Researcher: Which surface of the target does this nanobody cover? The target is the S23 ribosomal protein of Desulfofervidus auxilii.

Target sequence: MAWRHLKNLKGKRNCFSINVPTFQRVNVHKEGKEEMEKGKYGQIKHFTDIEAWKLGREIRKSIYTLVKTLPNEEKYNLNSQMRRAAISTTANIAEGYGRYHYQENIQFCRQSRGSMYEMQDHLITCLDEGYITKEDYDRMYSLTKNAIRAINGYIKLLQRQQQAERERETENRK

Starting nanobody: QVQLQESGGGLVQPGGSLRLSCAASGTDVSKTTMGWYRQAPGKERELVASINSDSVTRYAESVEGRFTISRDNVKNTLYLQMNSLKPEDTAMYYCRDFNTKSWGQGTQVTVSS

Structure prediction before any mutation:
Amino acid sequence: MAWRHLKNLKGKRNCFSINVPTFQRVNVHKEGKEEMEKGKYGQIKHFTDIEAWKLGREIRKSIYTLVKTLPNEEKYNLNSQMRRAAISTTANIAEGYGRYHYQENIQFCRQSRGSMYEMQDHLITCLDEGYITKEDYDRMYSLTKNAIRAINGYIKLLQRQQQAERERETENRK
Amino acid sequence: QVQLQESGGGLVQPGGSLRLSCAASGTDVSKTTMGWYRQAPGKERELVASINSDSVTRYAESVEGRFTISRDNVKNTLYLQMNSLKPEDTAMYYCRDFNTKSWGQGTQVTVSS
């Protein structure tokens, strides 16, 4: 299996880091002020800067590796469903980012969160069927839990930015 | 009717080796996912290693590098080569056919000084 032989690590399944050089980000020091204060601690210049997206990418990579060991009888069932949920996790964050209205972005983030919970259910199924080890389950479940925490935080950030925009618009109409 | 017969267990010193065998009938080990599980006293049965019909393998972290799952399609037999055995590997070992969810009767492995 060439794919397995290309892995650099014994253990093979503990790579949940999303610091992959495939996406190169410019390290730009934006001093200041921005005022932009609302985005200061979460300086987001692209959806790949979003922590929930980074964690979703880790989930997606890990799932694509994990499903290769599932029984072939699951190819068009559990295997397919897990891959679709993993893709949906990152794709919905990216699509929401591309929307101009905060409410649309928030709706896509909620869809991504739904896919993260769906993934937890699939992992429970894998464990119940004996397809994965307890260690694999614990690692993947922890990653989904962290992704859910991150998307909740991102939704709150968007809600605060939405409220701040509404307040500026009300002030301008006076 | 799937029948799975494990053998090859026994008493071995730490650092020793054993090879477990699972003779199968009523199923083709080359066309299904097969696995080895173990159950220590007071614990739940856990997956140790699996091999699917494309020969992709999975190992529990505690045994990776020490255990090797394989099969002989002519003999219709699944194997688990266990090297560098530790007292923590002491358990009843079971063979499983994932497609039919059939289990064998188990073979005892005891690692003790």

Modeller: It covers two loops and their flanking helices, around target residues K68 to E74 and E129 to R139. The loops offer nonpolar surface at P71, Y131 and I132, and the helices carry several acidic side chains. Numbering runs sequentially along each chain, without an antibody scheme. All structures and binding outcomes here are computed, with no measurements behind them.

Researcher: Is R96->L, in the binder's CDR3, a predicted upgrade?

Modeller: No, a large downgrade. R96 hydrogen-bonds to the backbone of target E129, which a leucine side chain cannot do. The candidate has no reliable pose, so blaming that bond is an inference.

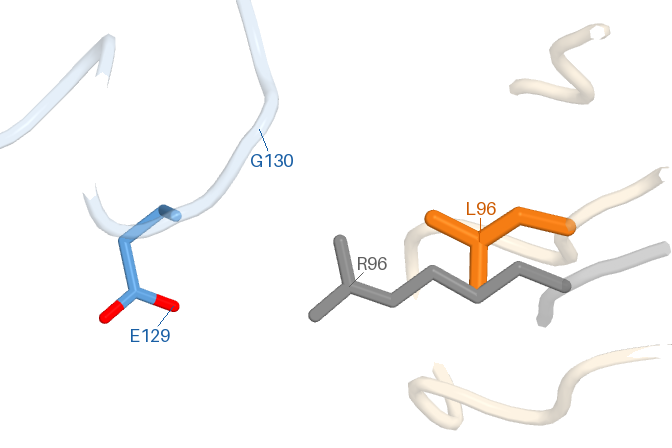
R96->L near target E129 and G130, with the old side chain gray, the new one orange and target residues blue. Here and below, any dashes link polar atoms that lie close in one sampled model; the text counts only contacts that most of the models share.

Researcher: Would D54->K, in CDR2, bind better or worse than the starting design?

Modeller: Worse, by prediction. D54 has no consistent target contact and the lysine candidate cannot be placed with confidence, so contacts leave this unexplained.

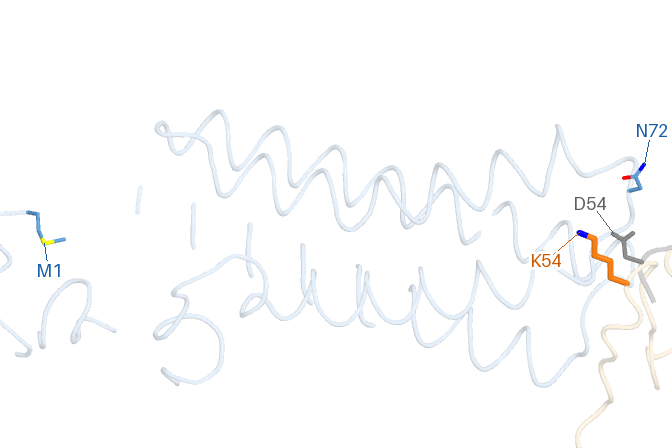
D54->K with target M1 and N72.

Researcher: Do T33->S in CDR1 and R58->K in CDR2 leave the target bound more firmly?

Modeller: Yes, more firmly in the model, making this the current lead. Serine keeps threonine's packing against target P71. Lysine keeps the T69 packing and D136 salt bridge, but drops arginine's L66 contacts and T69 hydrogen bond. Binder N52 gains a bond to the target's L70 backbone. Neither replacement can be credited alone.

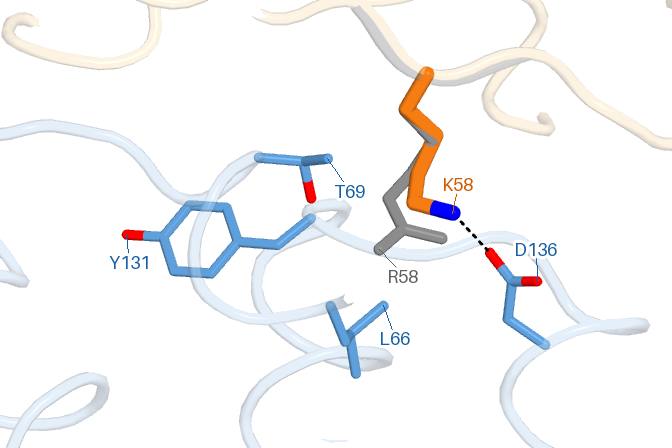
R58->K, the old binder overlaid on the new pose, with target L66, T69, Y131 and D136.

Researcher: Could R96->Y cost the binder some grip?

Modeller: Yes, the predicted grip loosens sharply, and no dependable pose emerges. Tyrosine can donate a hydrogen bond, but its rigid ring may not reach the target's E129 backbone as arginine does.

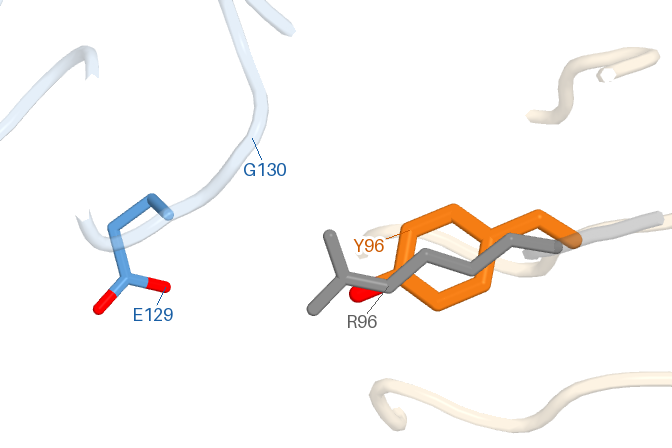
R96->Y beside target E129 and G130.

Researcher: What is your estimate for F98->Y in CDR3: does it strengthen, weaken or preserve binding?

Modeller: It strengthens predicted binding and joins the current lead. Phenylalanine rests against target P71 and Y131, whereas tyrosine keeps only P71. Its added hydroxyl shows no new bond, so the contacts do not explain the gain.

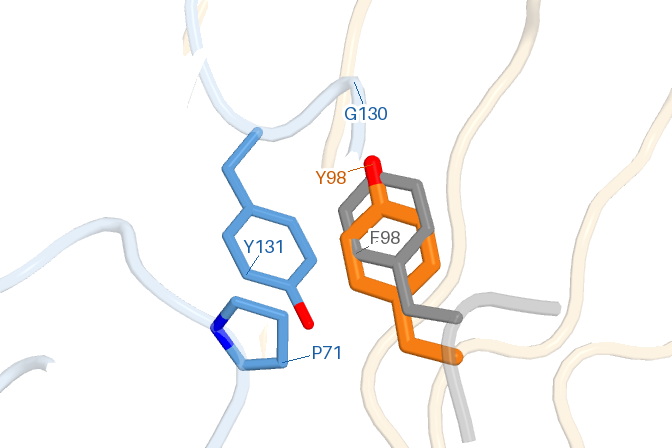
F98->Y with target P71, G130 and Y131.

Researcher: Is S53->Y with K58->F, both in CDR2, an upgrade?

Modeller: No, a steep predicted downgrade, with an uncertain pose. In the current lead, S53 hydrogen-bonds to target N72, while K58 lies against T69 and pairs with D136. Phenylalanine cannot form that salt bridge and tyrosine may crowd N72, but their effects are not separated.

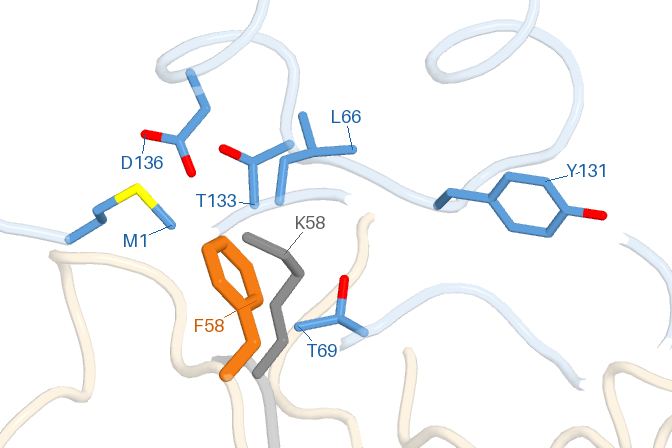
K58->F amid target L66, T69, T133 and D136.

Researcher: Would S33->T with N99->D, in CDR3, bind better or worse than the current lead?

Modeller: Much worse, as computed. Threonine still meets target P71 but lacks the bond serine now makes to the N72 backbone. N99 only grazes target E73, and aspartate there sets two negative charges close together. Either could hurt, even though binder Y98 gains contact with target Y131.

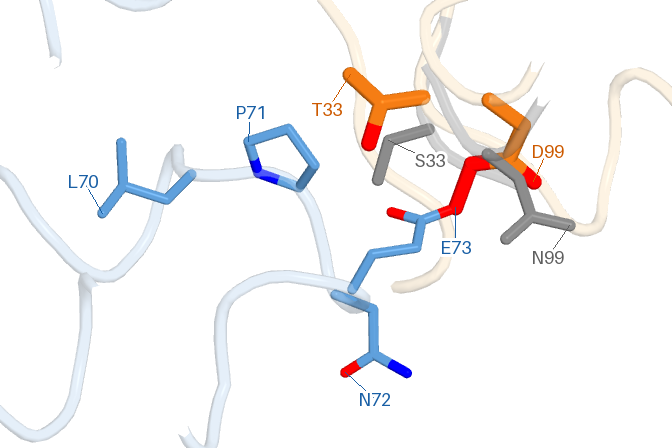
S33->T and N99->D with target L70, P71, N72 and E73.

Researcher: I'm curious whether D54->N holds the target more firmly.

Modeller: No, less firmly in the prediction. Both side chains just brush target N72. Losing the negative charge may matter, since lysine also fares worse, but the contacts show no reason.

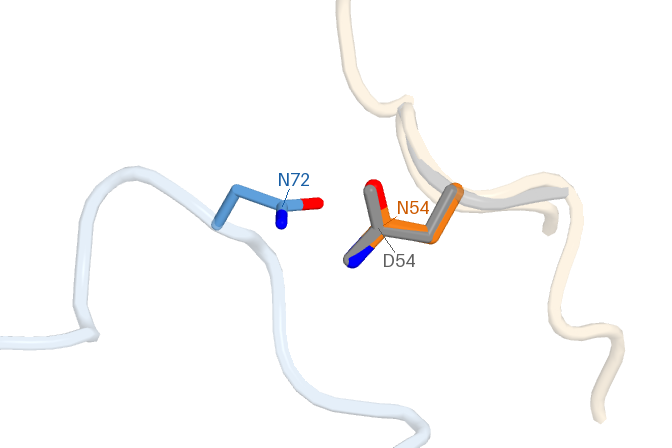
D54->N beside target N72.

Researcher: Could V56->D, in CDR2, loosen the grip?

Modeller: Yes, the modelled grip loosens. Valine sits against target T69, while aspartate only skims K68 and T69. Lost nonpolar packing plausibly outweighs a new hydrogen bond from binder S33 to target N72.

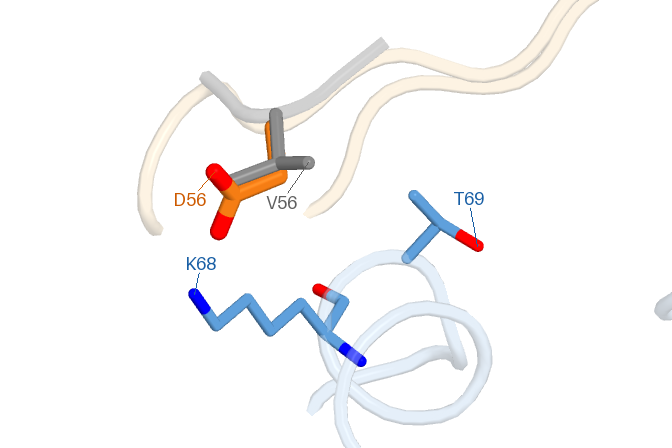
V56->D near target K68 and T69.

Researcher: Does S33->T with K58->E strengthen, weaken or preserve binding?

Modeller: It weakens predicted binding greatly, leaving no trustworthy pose. Glutamate would face target D136 with a like charge where lysine makes a salt bridge. Threonine may also disturb serine's bond to the target's N72 backbone.

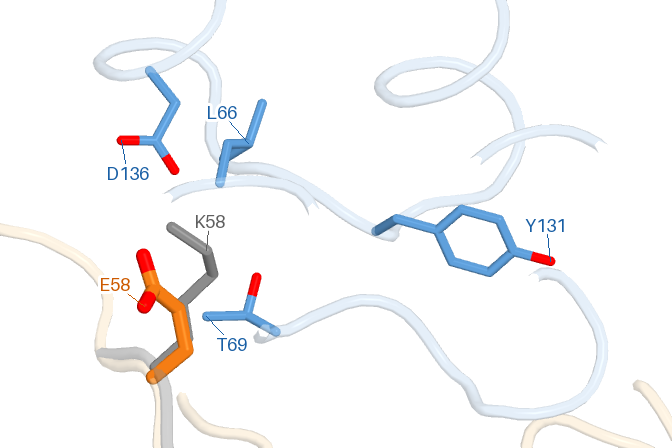
K58->E, overlaid on the earlier pose, with target L66, T69, Y131 and D136.

Researcher: Is the CDR2 pair N52->D and V56->D an upgrade?

Modeller: No, a major predicted downgrade, without a settled pose. N52 hydrogen-bonds to the target backbone at K68 and L70, and aspartate lacks its donor group. That probably compounds the loss of valine's packing against T69.

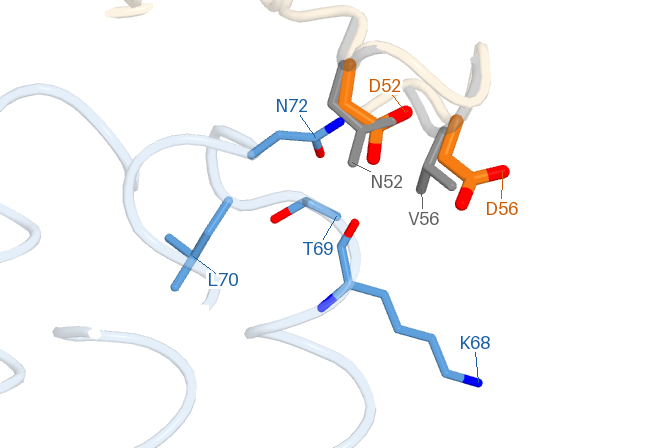
N52->D and V56->D, overlaid on the earlier pose, with target K68, T69, L70 and N72.

Researcher: Would S33->T with V56->D bind better or worse?

Modeller: Far worse in the model, which cannot place it reliably. Serine's contacts with target P71 and N72 and valine's with T69 are at stake. V56->D alone costs less, suggesting that threonine adds to the harm.

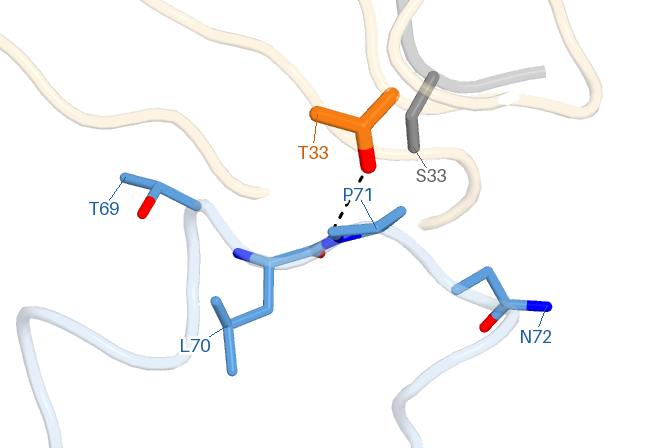
S33->T with target T69, L70, P71 and N72.

Researcher: Does R96->Q leave the target bound more firmly?

Modeller: No, less firmly, by prediction. The bond to the target's E129 backbone disappears, and glutamine finds no lasting contact. With leucine and tyrosine also losing, arginine's reach and positive charge seem to suit this acidic spot.

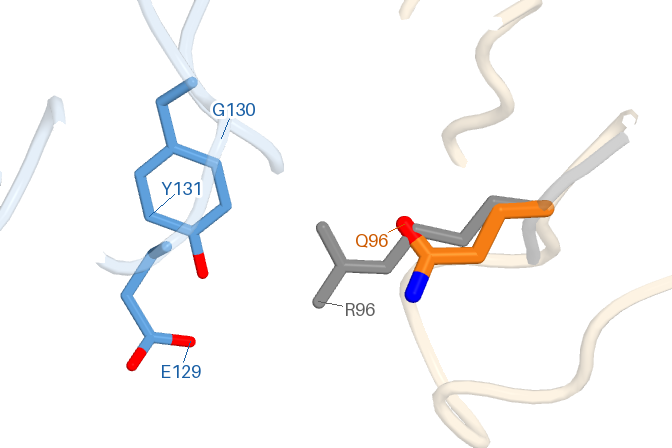
R96->Q near target E129, G130 and Y131.

Researcher: Could S33->F cost some grip?

Modeller: No, the predicted grip tightens, and this becomes the current lead. Phenylalanine gives up serine's bond to the target's N72 backbone but extends the packing from P71 to L70 and Y131, probably burying more nonpolar surface. Binder K58 also gains contact with target T133, while binder Y98 meets E73 and hydrogen-bonds to E74.

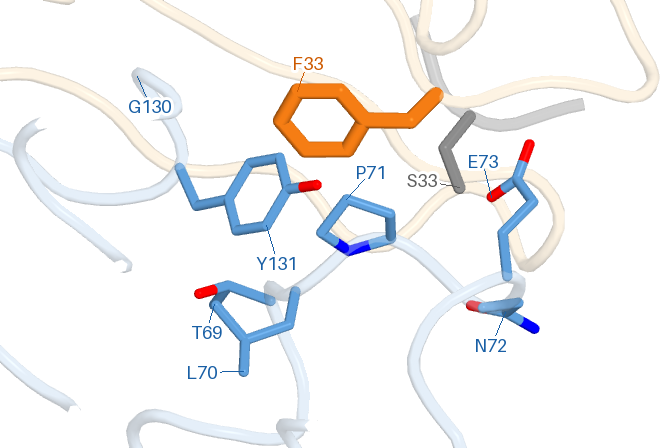
S33->F among target L70, P71, N72 and Y131.

Researcher: What is your estimate for T32->D in CDR1: stronger, weaker or unchanged?

Modeller: Much weaker, as computed. T32 hydrogen-bonds to target E73, whereas aspartate makes no stable contact, perhaps because the acids repel. Binder Y98 shifts from target P71 and E73 to G130, and binder K58 loses T133.

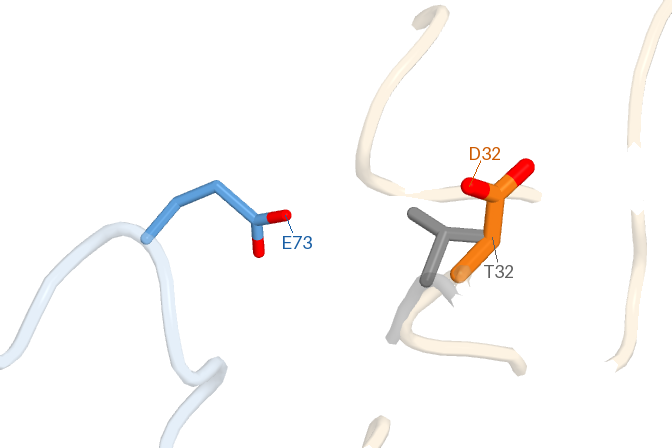
T32->D beside target E73.

Researcher: Is V56->R with Y98->N an upgrade?

Modeller: No, a large predicted downgrade, with the pose unresolved. Y98 lies against target P71, E73, E74 and Y131, a spread that asparagine is probably too small to cover. Arginine may also fit poorly where valine meets target T69.

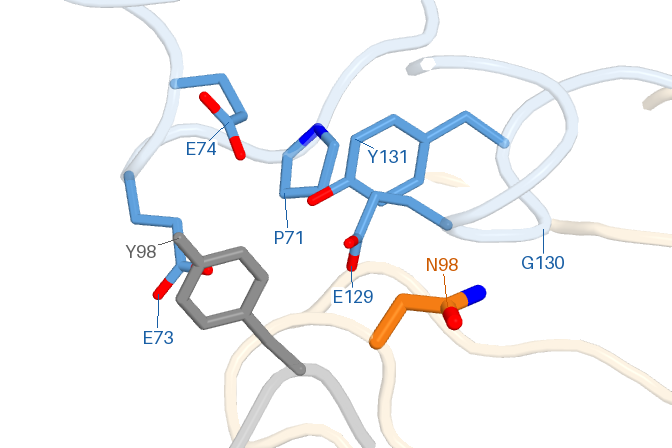
Y98->N with target P71, E73, E74 and Y131.

Researcher: Would T32->A with F33->I bind better or worse than the current lead?

Modeller: Far worse by prediction, with no convincing pose. Alanine lacks the hydroxyl for bonding to target E73, and isoleucine may not span L70, P71 and Y131 as the ring does. Their shares of the loss are unknown.

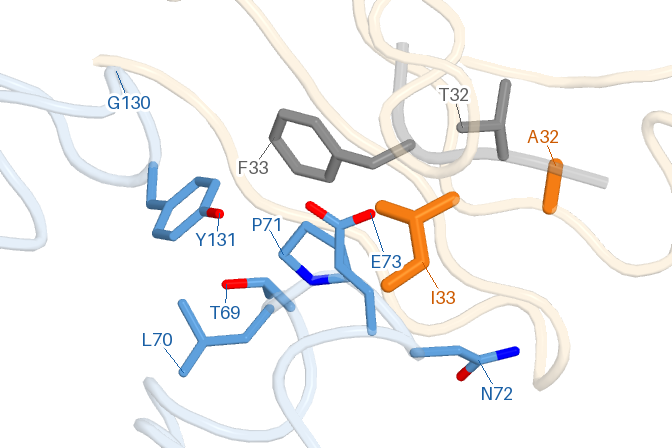
T32->A and F33->I with target L70, P71, E73 and Y131.

Researcher: Which design comes out best overall?

Modeller: The one carrying T33->F, R58->K and F98->Y. Its predicted binding is far better than the start's, and its interface is modelled with confidence.

Final sequence: QVQLQESGGGLVQPGGSLRLSCAASGTDVSKTFMGWYRQAPGKERELVASINSDSVTKYAESVEGRFTISRDNVKNTLYLQMNSLKPEDTAMYYCRDYNTKSWGQGTQVTVSS

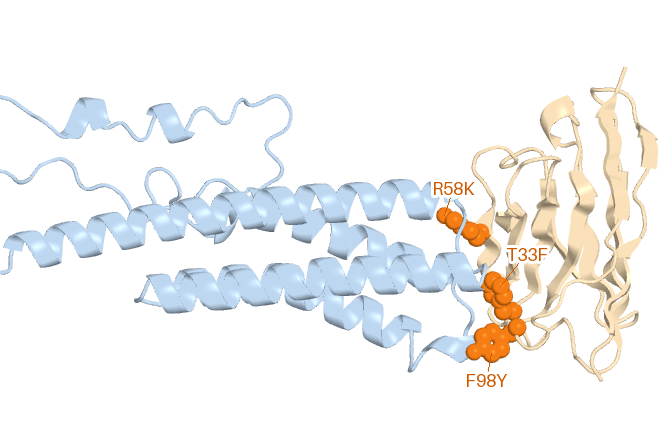
The whole final complex, with the target pale blue, the binder pale orange and side chains that differ from the start as orange spheres.

Researcher: What does this target want from a binder?

Modeller: The predictions favor aromatic rings at binder positions 33 and 98 around target P71 and Y131, with tyrosine at 98 also bonding to E74. Around them, they favor hydrogen-bonding side chains, T32 for target E73 and N52 for the K68 and L70 backbone, plus nonpolar V56 against T69. Positive side chains suit the acidic rim, with R96 at target E129 and K58 at D136. Aspartate is preferred at 54, which, like S53, bonds to target N72 in the final model.

Binder Y37 on target G130, L47 on I132 and T133, and K101 paired with E129 also sit in the interface, though no replacement tests them. The predictions disfavor replacing R96 or D54 and putting acids at 32 or 56. Acids at 52, 58 or 99 and loss of either ring also look unfavorable, though that evidence comes mostly from paired replacements.